The starting design is a 67-residue minibinder of three helices, set against methylthioribulose-1-phosphate dehydratase from Myxococcota.

Target: MSIDPAPAATLSEAAREIVEVGRFLSVRNFVPATSGNFSRRLDARTAAVTRSGVDKGELVEADILVADIHAPPPKGSSAETPLHLQLYRDRPEAQAVLHTHSVVAALLSNLRLAEGELVLQDFELLKALGDTRTHEAAVSIPIFPNDQDIPRLADKVTAMLAKRTDLVAYLIAGHGLYTWGRSMAEARRHVVALEHLLTYELEKMKVRR

Starting binder: SEARREMKEELIRQQMKQPNPMSLREIEILAEAYEILMGDDPDAPEKIEALGRQYQAAKEERLRAQQ

The two are predicted to dock like this:
Amino acid sequence: MSIDPAPAATLSEAAREIVEVGRFLSVRNFVPATSGNFSRRLDARTAAVTRSGVDKGELVEADILVADIHAPPPKGSSAETPLHLQLYRDRPEAQAVLHTHSVVAALLSNLRLAEGELVLQDFELLKALGDTRTHEAAVSIPIFPNDQDIPRLADKVTAMLAKRTDLVAYLIAGHGLYTWGRSMAEARRHVVALEHLLTYELEKMKVRR
Amino acid sequence: SEARREMKEELIRQQMKQPNPMSLREIEILAEAYEILMGDDPDAPEKIEALGRQYQAAKEERLRAQQ
């Protein structure tokens, strides 16, 4: 056990973390327009989640809602909130879930959907993901089709997570990235690292003249 | 440009394999973004941000039209 999960958080603490991560991600163009949604676990049963339709770089604490992890999402939350709640059920150690909408993720998830996953290897930055030890390790990022029936998508993600205990993220084709961490800081590091790795992957695809 | 044209063609090919393909506008936005990301434009961050907003809007328009 290399890293312990962050402790339980009050709603006020979680809301501040979510507001701060929203600003951090927005200045990096990872959540254009009103895209993206974030959550922070409060305890075994509840999580703080973002309200829908708000610019994620301009969140305030009043935009943060409380969700019961085992119940339907609260009114006003994102239609994709069930993916956050399902993640907390499937990964009890998860303390934060971040969903971003970078153009790079939209590109690669479309280009590699037929393969069902993106395998990232031979990058020093892999060390920022979970328990990765060296740049020779490989990290697999599953890619799911963009399914408007969110409960159905959540069931597919649950099935994949049950098979692959080493996953730190997944992609939805033409849509975006989902990642999580044992703290908000870890989840944020995952977003930054993955976005750079995805950009490097695009660069490997360059066509010679 | 050639990079944009080639990426557009590749994205179109990928849509033939998908049950809910992207619109032409979505594809054109992503191809333009690819060109900018692979180049040296000093305004790339600004342009990528704008294209990201356009992509989200185009996607929402497609999904709305399918209801």

The binder's first two helices lie across a helical surface of the target, with Met7, Leu11, Leu30 and Tyr34 gathered around target Leu107, and Leu37 and Met38 against target Leu202. The third helix runs along a more polar stretch that includes target His101, Gly174 and His175. Every structure and outcome here comes from computation, and no affinity has been measured. Each variant mutates the best binder so far, called the reference, and is compared with it.

## Position 30

The binder bearing leucine 30 to glutamine is predicted to stick to the target less well than the reference. In the second helix, Leu30 rests against target Ala106 and Leu107. Glutamine still meets Leu107 and adds hydrogen bonds to the Ala106 backbone and Asn110, but binder Met7, Tyr34 and Tyr55 lose packing contacts. The new bonds probably fail to repay the cost of burying an amide in a greasy spot.

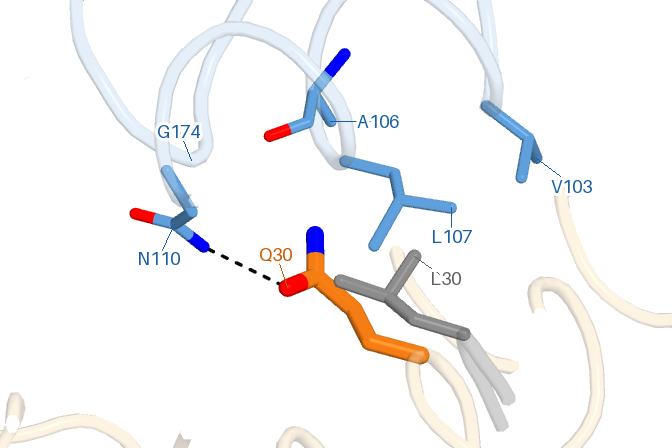
Leucine 30 to glutamine near target Ala106, Leu107 and Asn110, with the old side chain gray, the new one orange and target residues blue. Here and below, any dashes link polar atoms that lie close in one sampled model; the text goes by what most predictions agree on, which may be fewer bonds.

## Positions 10, 52 and 56

With glutamate 10 to aspartate, glycine 52 to tyrosine and glutamine 56 to glutamate, the binder appears in the model to bind less tightly. Asp10 gains a salt bridge to target Arg209. Tyr52 lies against target Pro32, Ser102 and Val103 and hydrogen-bonds to His101. Glu56 keeps its own bond to that histidine but leaves target Ser35. These mostly added contacts do not explain the decline.

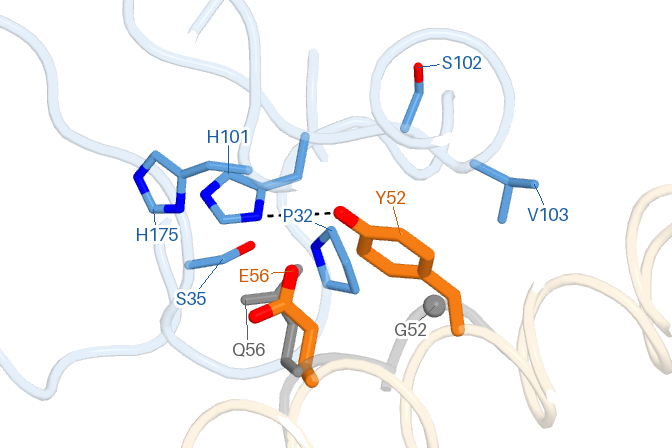
Glycine 52 to tyrosine and glutamine 56 to glutamate, with target Pro32, Ser35, His101 and Val103.

## Position 14

The short version for glutamine 14 to asparagine: better predicted binding. Gln14, in the first helix, only grazes target Asn110 and Leu111, whereas asparagine hydrogen-bonds to the Asn110 backbone. One methylene shorter, it seems to place its amide at the right distance with less flexibility to give up. This becomes the reference.

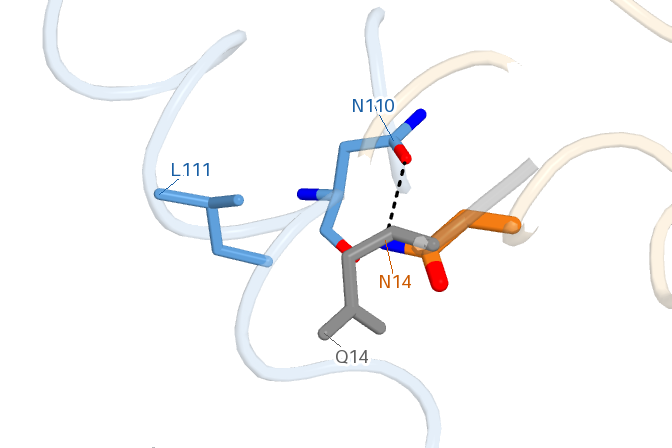
Glutamine 14 to asparagine beside target Asn110 and Leu111.

## Positions 18, 33, 37 and 63

Glutamine 18 to proline, alanine 33 to arginine, leucine 37 to glutamate and leucine 63 to valine together greatly weaken predicted binding. The variant cannot be placed reliably, so its contacts are unknown. In the reference, binder Ala33 sits near target Val103 and binder Leu37 against target Leu202. Charges may be unwelcome on that nonpolar face, though the other mutations could also be responsible.

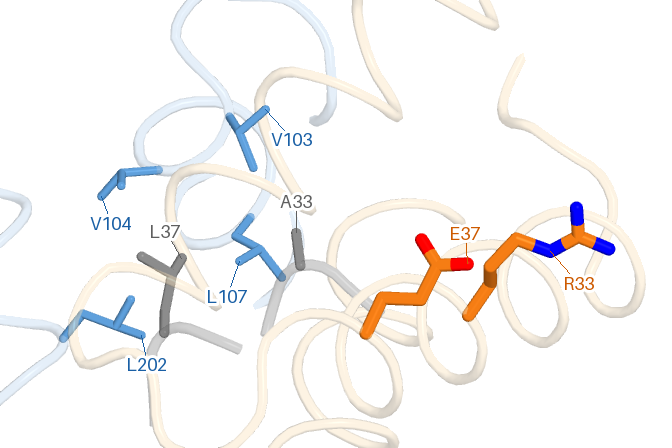
Leucine 37 to glutamate and alanine 33 to arginine, laid onto the reference pose near target Val103, Leu107 and Leu202.

## Positions 20, 33 and 49

With asparagine 20 to glutamine, alanine 33 to leucine and glutamate 49 to arginine, the binder may well bind less avidly, by prediction. Asn20, in the loop after the first helix, hydrogen-bonds to target Gln148, while glutamine merely touches it. Leu33 reaches target Val103 and Arg49 stays against target Asn29, but binder Leu37 loses target Leu202. Either the missing bond or the disturbed packing could matter.

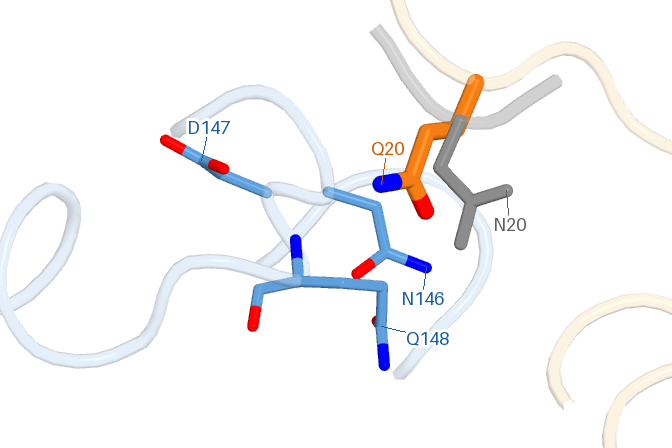
Asparagine 20 to glutamine beside target Asn146, Asp147 and Gln148.

## Positions 20, 22, 37 and 59

Per the model, asparagine 20 to serine, methionine 22 to leucine, leucine 37 to alanine and lysine 59 to phenylalanine probably enhance recognition of the target. Ser20 settles along target Asn146 to Gln148 and hydrogen-bonds there, partly backbone to backbone, and binder Gln18 now bonds to the Asn146 backbone too. A small side chain may let the loops draw together.

Leu22 finds target Gly174, Ala37 still touches target Leu202, and Phe59 trades lysine's hydrogen bonds for packing against target His101 and His175. Binder Asp40 also gains a salt bridge to target Lys206. The credit cannot be divided, and all four mutations enter the reference.

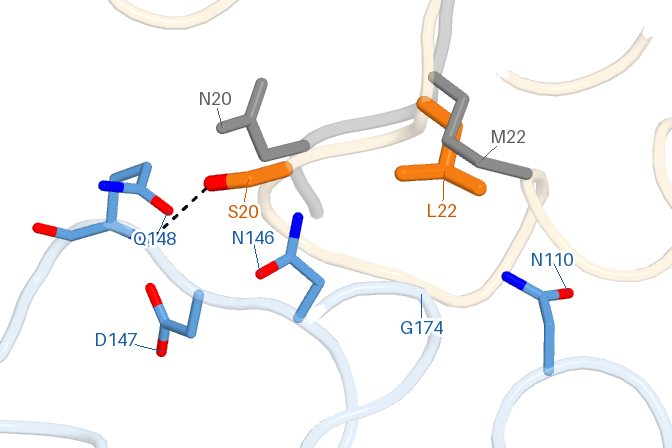
Asparagine 20 to serine and methionine 22 to leucine, with target Asn146, Asp147, Gln148 and Gly174.

## Positions 11, 19, 22 and 53

The binder bearing leucine 11 to tyrosine, proline 19 to alanine, leucine 22 to alanine and arginine 53 to asparagine is predicted to stick far less well. Leu11 nestles among target Leu107, Asn110 and Leu111, but tyrosine only brushes Asn110. Ala22 falls short of target Gly174, and position 53 stays peripheral. Ala19 gains a backbone bond to target Asn146, which seems a poor exchange for the lost leucine packing.

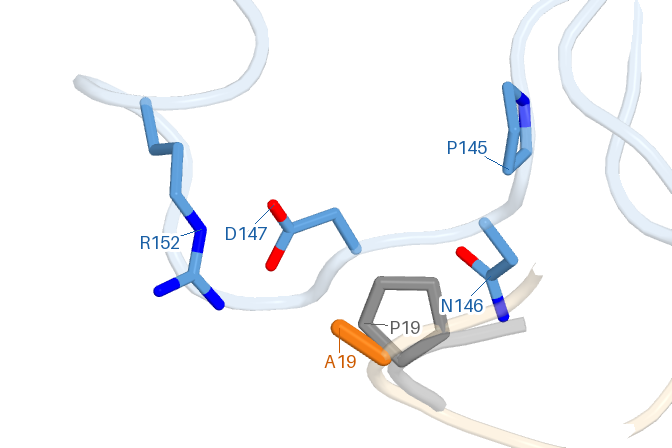
Proline 19 to alanine near target Pro145, Asn146 and Asp147.

## Positions 3, 56 and 63

With alanine 3 to leucine, glutamine 56 to glutamate and leucine 63 to alanine, the binder appears in the model to bind more tightly. Leu3 reaches target Arg209, which alanine did not, perhaps using the arginine's aliphatic stem. Ala63 swaps side-chain packing for a backbone hydrogen bond to target Gln148. Glu56 keeps glutamine's contacts with target Ala33, Ser35 and His101; having also appeared in a poorer variant, it has no clear claim to the gain. All three are carried forward.

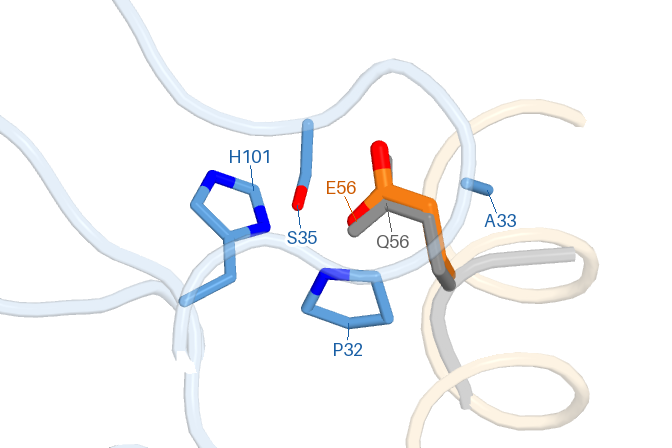
Glutamine 56 to glutamate among target Ala33, Ser35 and His101.

## Position 34

The short version for tyrosine 34 to phenylalanine: likely no change in predicted binding. The ring stays against target Leu107 while exchanging Leu111 for Leu202 and Met205. The hydroxyl looks dispensable on this hydrophobic patch, but with nothing gained the reference keeps tyrosine.

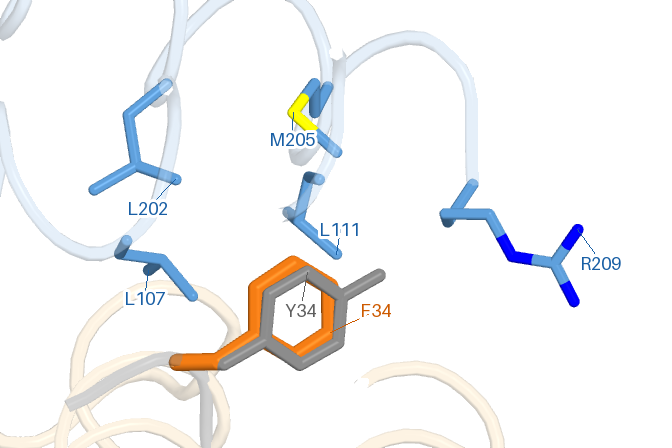
Tyrosine 34 to phenylalanine among target Leu107, Leu111, Leu202 and Met205.

## Positions 22, 49 and 62

Leucine 22 to phenylalanine, glutamate 49 to tyrosine and arginine 62 to alanine sharply weaken predicted binding. No trustworthy arrangement of the complex emerges, so only the reference offers clues. Alanine cannot reproduce the hydrogen bond from binder Arg62 to target Gln148, and a ring may not fit where binder Leu22 meets target Gly174.

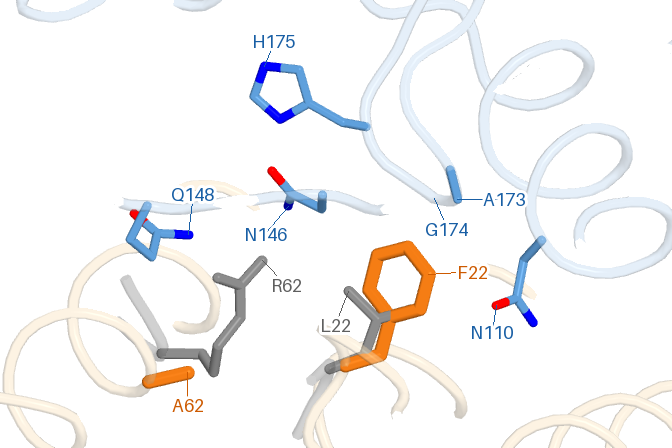
Leucine 22 to phenylalanine and arginine 62 to alanine, with target Gln148 and Gly174.

## Positions 15, 22 and 62

With glutamine 15 to histidine, leucine 22 to glutamine and arginine 62 to glutamate, the binder may well bind far less avidly, the model suggests. His15 preserves the hydrogen bond to target Asn110, and Gln22 adds one to the target Gly174 backbone. However, Glu62 leaves the interface, and both it and binder Ala63 lose their bonds to target Gln148. Releasing this end of the third helix is a plausible cause, as is the loss of Leu22.

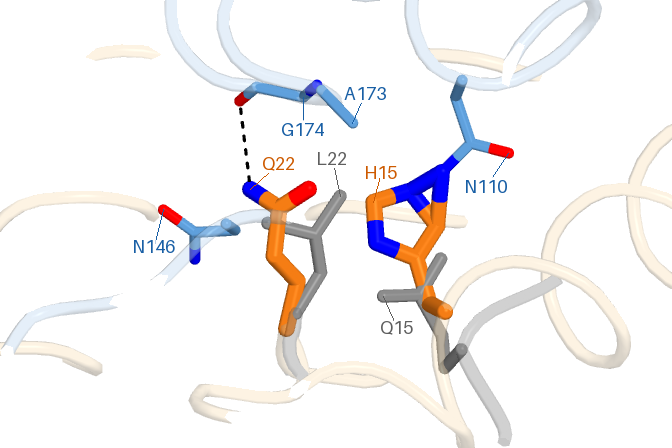
Leucine 22 to glutamine and glutamine 15 to histidine near target Asn110 and Gly174.

## Positions 22, 34, 38 and 63

Per the model, leucine 22 to asparagine, tyrosine 34 to histidine, methionine 38 to serine and alanine 63 to valine probably impair recognition. Met38, at the end of the second helix, spreads over target Leu202, Met205, Lys206 and Arg209, whereas serine scarcely reaches Lys206. His34 loses target Leu111, and Val63 touches target Gln148 without the backbone bond. Asn22 bonds to target Asn110 and Gly174, apparently too little to offset the lost nonpolar cover.

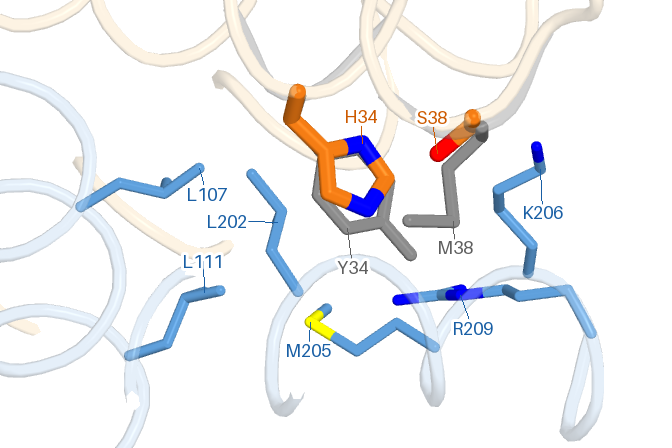
Tyrosine 34 to histidine and methionine 38 to serine, with target Leu111, Leu202, Met205 and Lys206.

## Position 49

The binder bearing glutamate 49 to aspartate is predicted to stick about as well as the reference, which stands. Both acids lean against target Asn29 from the third helix, so length seems to matter little here.

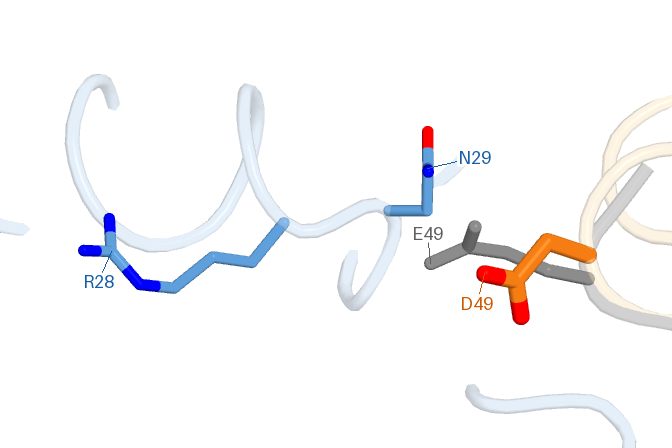
Glutamate 49 to aspartate beside target Arg28 and Asn29.

## Positions 20, 40 and 59

With serine 20 to tyrosine, aspartate 40 to tryptophan and phenylalanine 59 to threonine, the binder appears in the model to bind about as tightly. Tyr20 covers target Asn146 to Gln148 without serine's hydrogen bonds, Trp40 replaces the salt bridge to target Lys206 with packing, and Thr59 loses both target histidines. The new rings may compensate, but evidently neither Ser20 nor Phe59 is indispensable. The reference is unchanged.

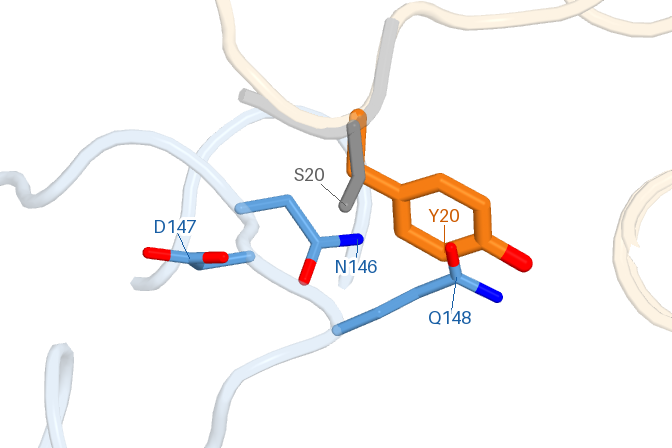
Serine 20 to tyrosine along target Asn146, Asp147 and Gln148.

## Positions 34, 49, 55 and 59

The short version for tyrosine 34 to glutamine, glutamate 49 to arginine, tyrosine 55 to leucine and phenylalanine 59 to threonine: much worse predicted binding. Tyr55 lies against target Ala106 and Gly174 and hydrogen-bonds to the latter's backbone; leucine gives this up for target Val103. Gln34 loses target Leu111, and binder Met38 slips off target Leu202 and Met205. Arg49 still meets target Asn29. Thr59 is again out of contact but was tolerated before, so suspicion falls mainly on the lost tyrosines.

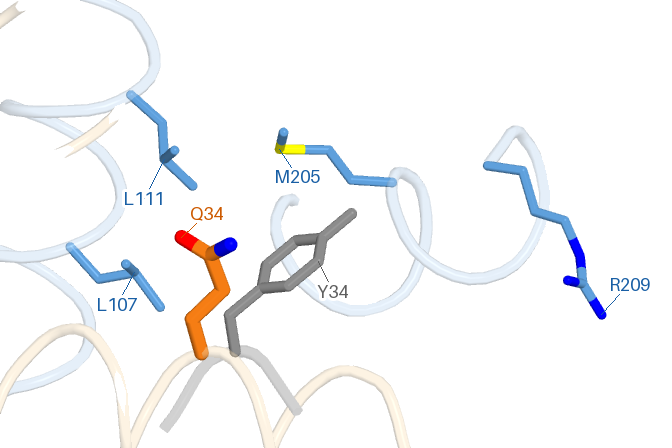
Tyrosine 34 to glutamine near target Leu107, Leu111 and Met205.

## Positions 7, 37 and 49

Methionine 7 to isoleucine, alanine 37 to leucine and glutamate 49 to alanine leave predicted binding essentially as is. Ile7 keeps methionine's contact with target Leu111, Leu37 only skims target Leu202 and its surroundings, and Ala49 nearly lets go of target Asn29. These positions seem forgiving, and none of the mutations is adopted.

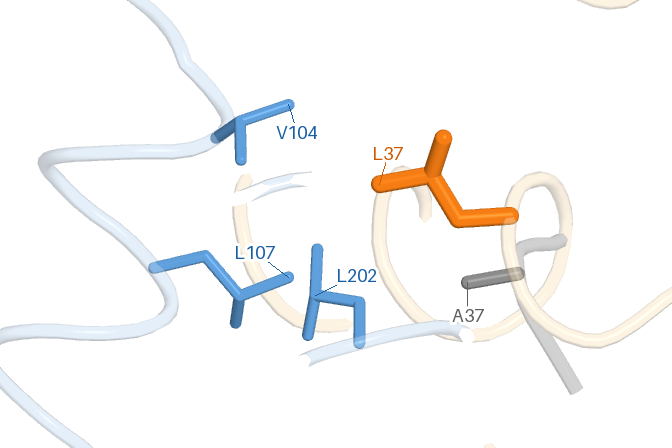
Alanine 37 to leucine near target Val104, Leu107 and Leu202.

## Position 30 again

With leucine 30 to phenylalanine, the binder may well bind far less avidly, according to the prediction. The ring keeps target Ala106 and Leu107 and adds Gly174, so the contacts alone do not explain the drop. Since glutamine also fared worse, the site probably selects for both nonpolar character and shape, with little room for a rigid ring.

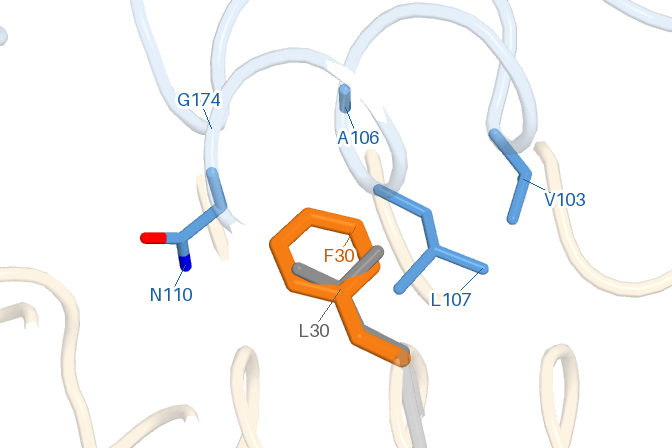
Leucine 30 to phenylalanine among target Ala106, Leu107 and Gly174.

## Positions 3, 19, 55 and 59

Per the model, leucine 3 to valine, proline 19 to serine, tyrosine 55 to phenylalanine and phenylalanine 59 to serine probably impair recognition. Val3 hardly reaches target Arg209, and Ser59 loses the target histidines. Phe55 keeps target Ala106 but has no hydroxyl for the Gly174 backbone. Ser19 hydrogen-bonds to target Asp147, yet binder Ser20 loses its backbone pairing with target Asn146, perhaps because proline held the loop in shape. Any of these losses could contribute.

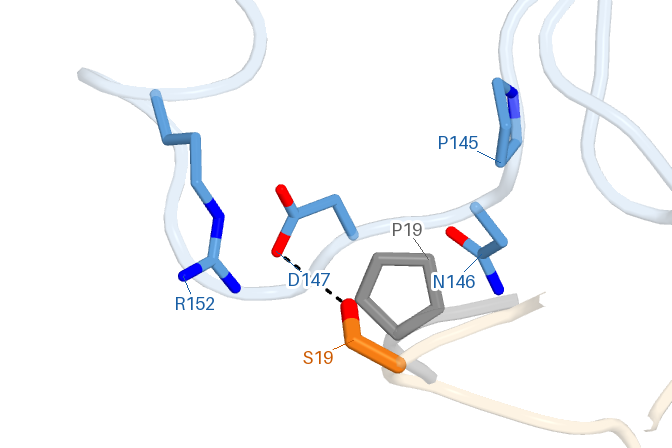
Proline 19 to serine beside target Asn146 and Asp147.

## The resulting binder

The best design is the reference established by the mutations at positions 3, 56 and 63. Its interface is modelled with confidence, and its predicted binding is far better than that of the start.

Final binder: SELRREMKEELIRNQMKQPSPLSLREIEILAEAYEIAMGDDPDAPEKIEALGRQYEAAFEERARAQQ

It carries alanine 3 to leucine, glutamine 14 to asparagine, asparagine 20 to serine, methionine 22 to leucine, leucine 37 to alanine, glutamine 56 to glutamate, lysine 59 to phenylalanine and leucine 63 to alanine.

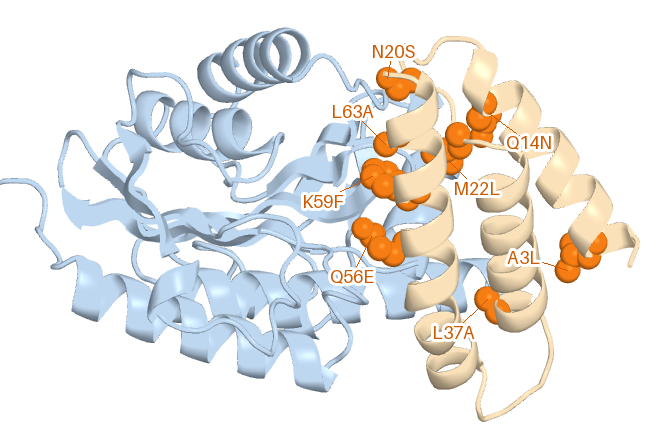
The whole final complex, with the target pale blue, the binder pale orange and side chains that differ from the start as orange spheres.

The predictions favor well-fitted nonpolar side chains over target Ala106, Leu107, Leu111 and Leu202. The clearest case is leucine at binder position 30, and tyrosine or phenylalanine serves at 34. Around this patch they favor hydrogen bonds to the target backbone, most directly from binder Asn14 to target Asn110.

On the weaker evidence of combined mutations, they favor keeping binder Leu11 and Met38 on the hydrophobic surface, Leu22 and Tyr55 at target Gly174, and Arg62 at target Gln148, with the binder loop around Pro19 and Ser20 lying close to target Asn146 through Gln148. Binder positions 7, 37 and 49 allow some latitude, as do 20, 40 and 59 when changed together. The modelled results argue against an amide or an aromatic ring at position 30, and more broadly against trading snug nonpolar packing for extra hydrogen bonds.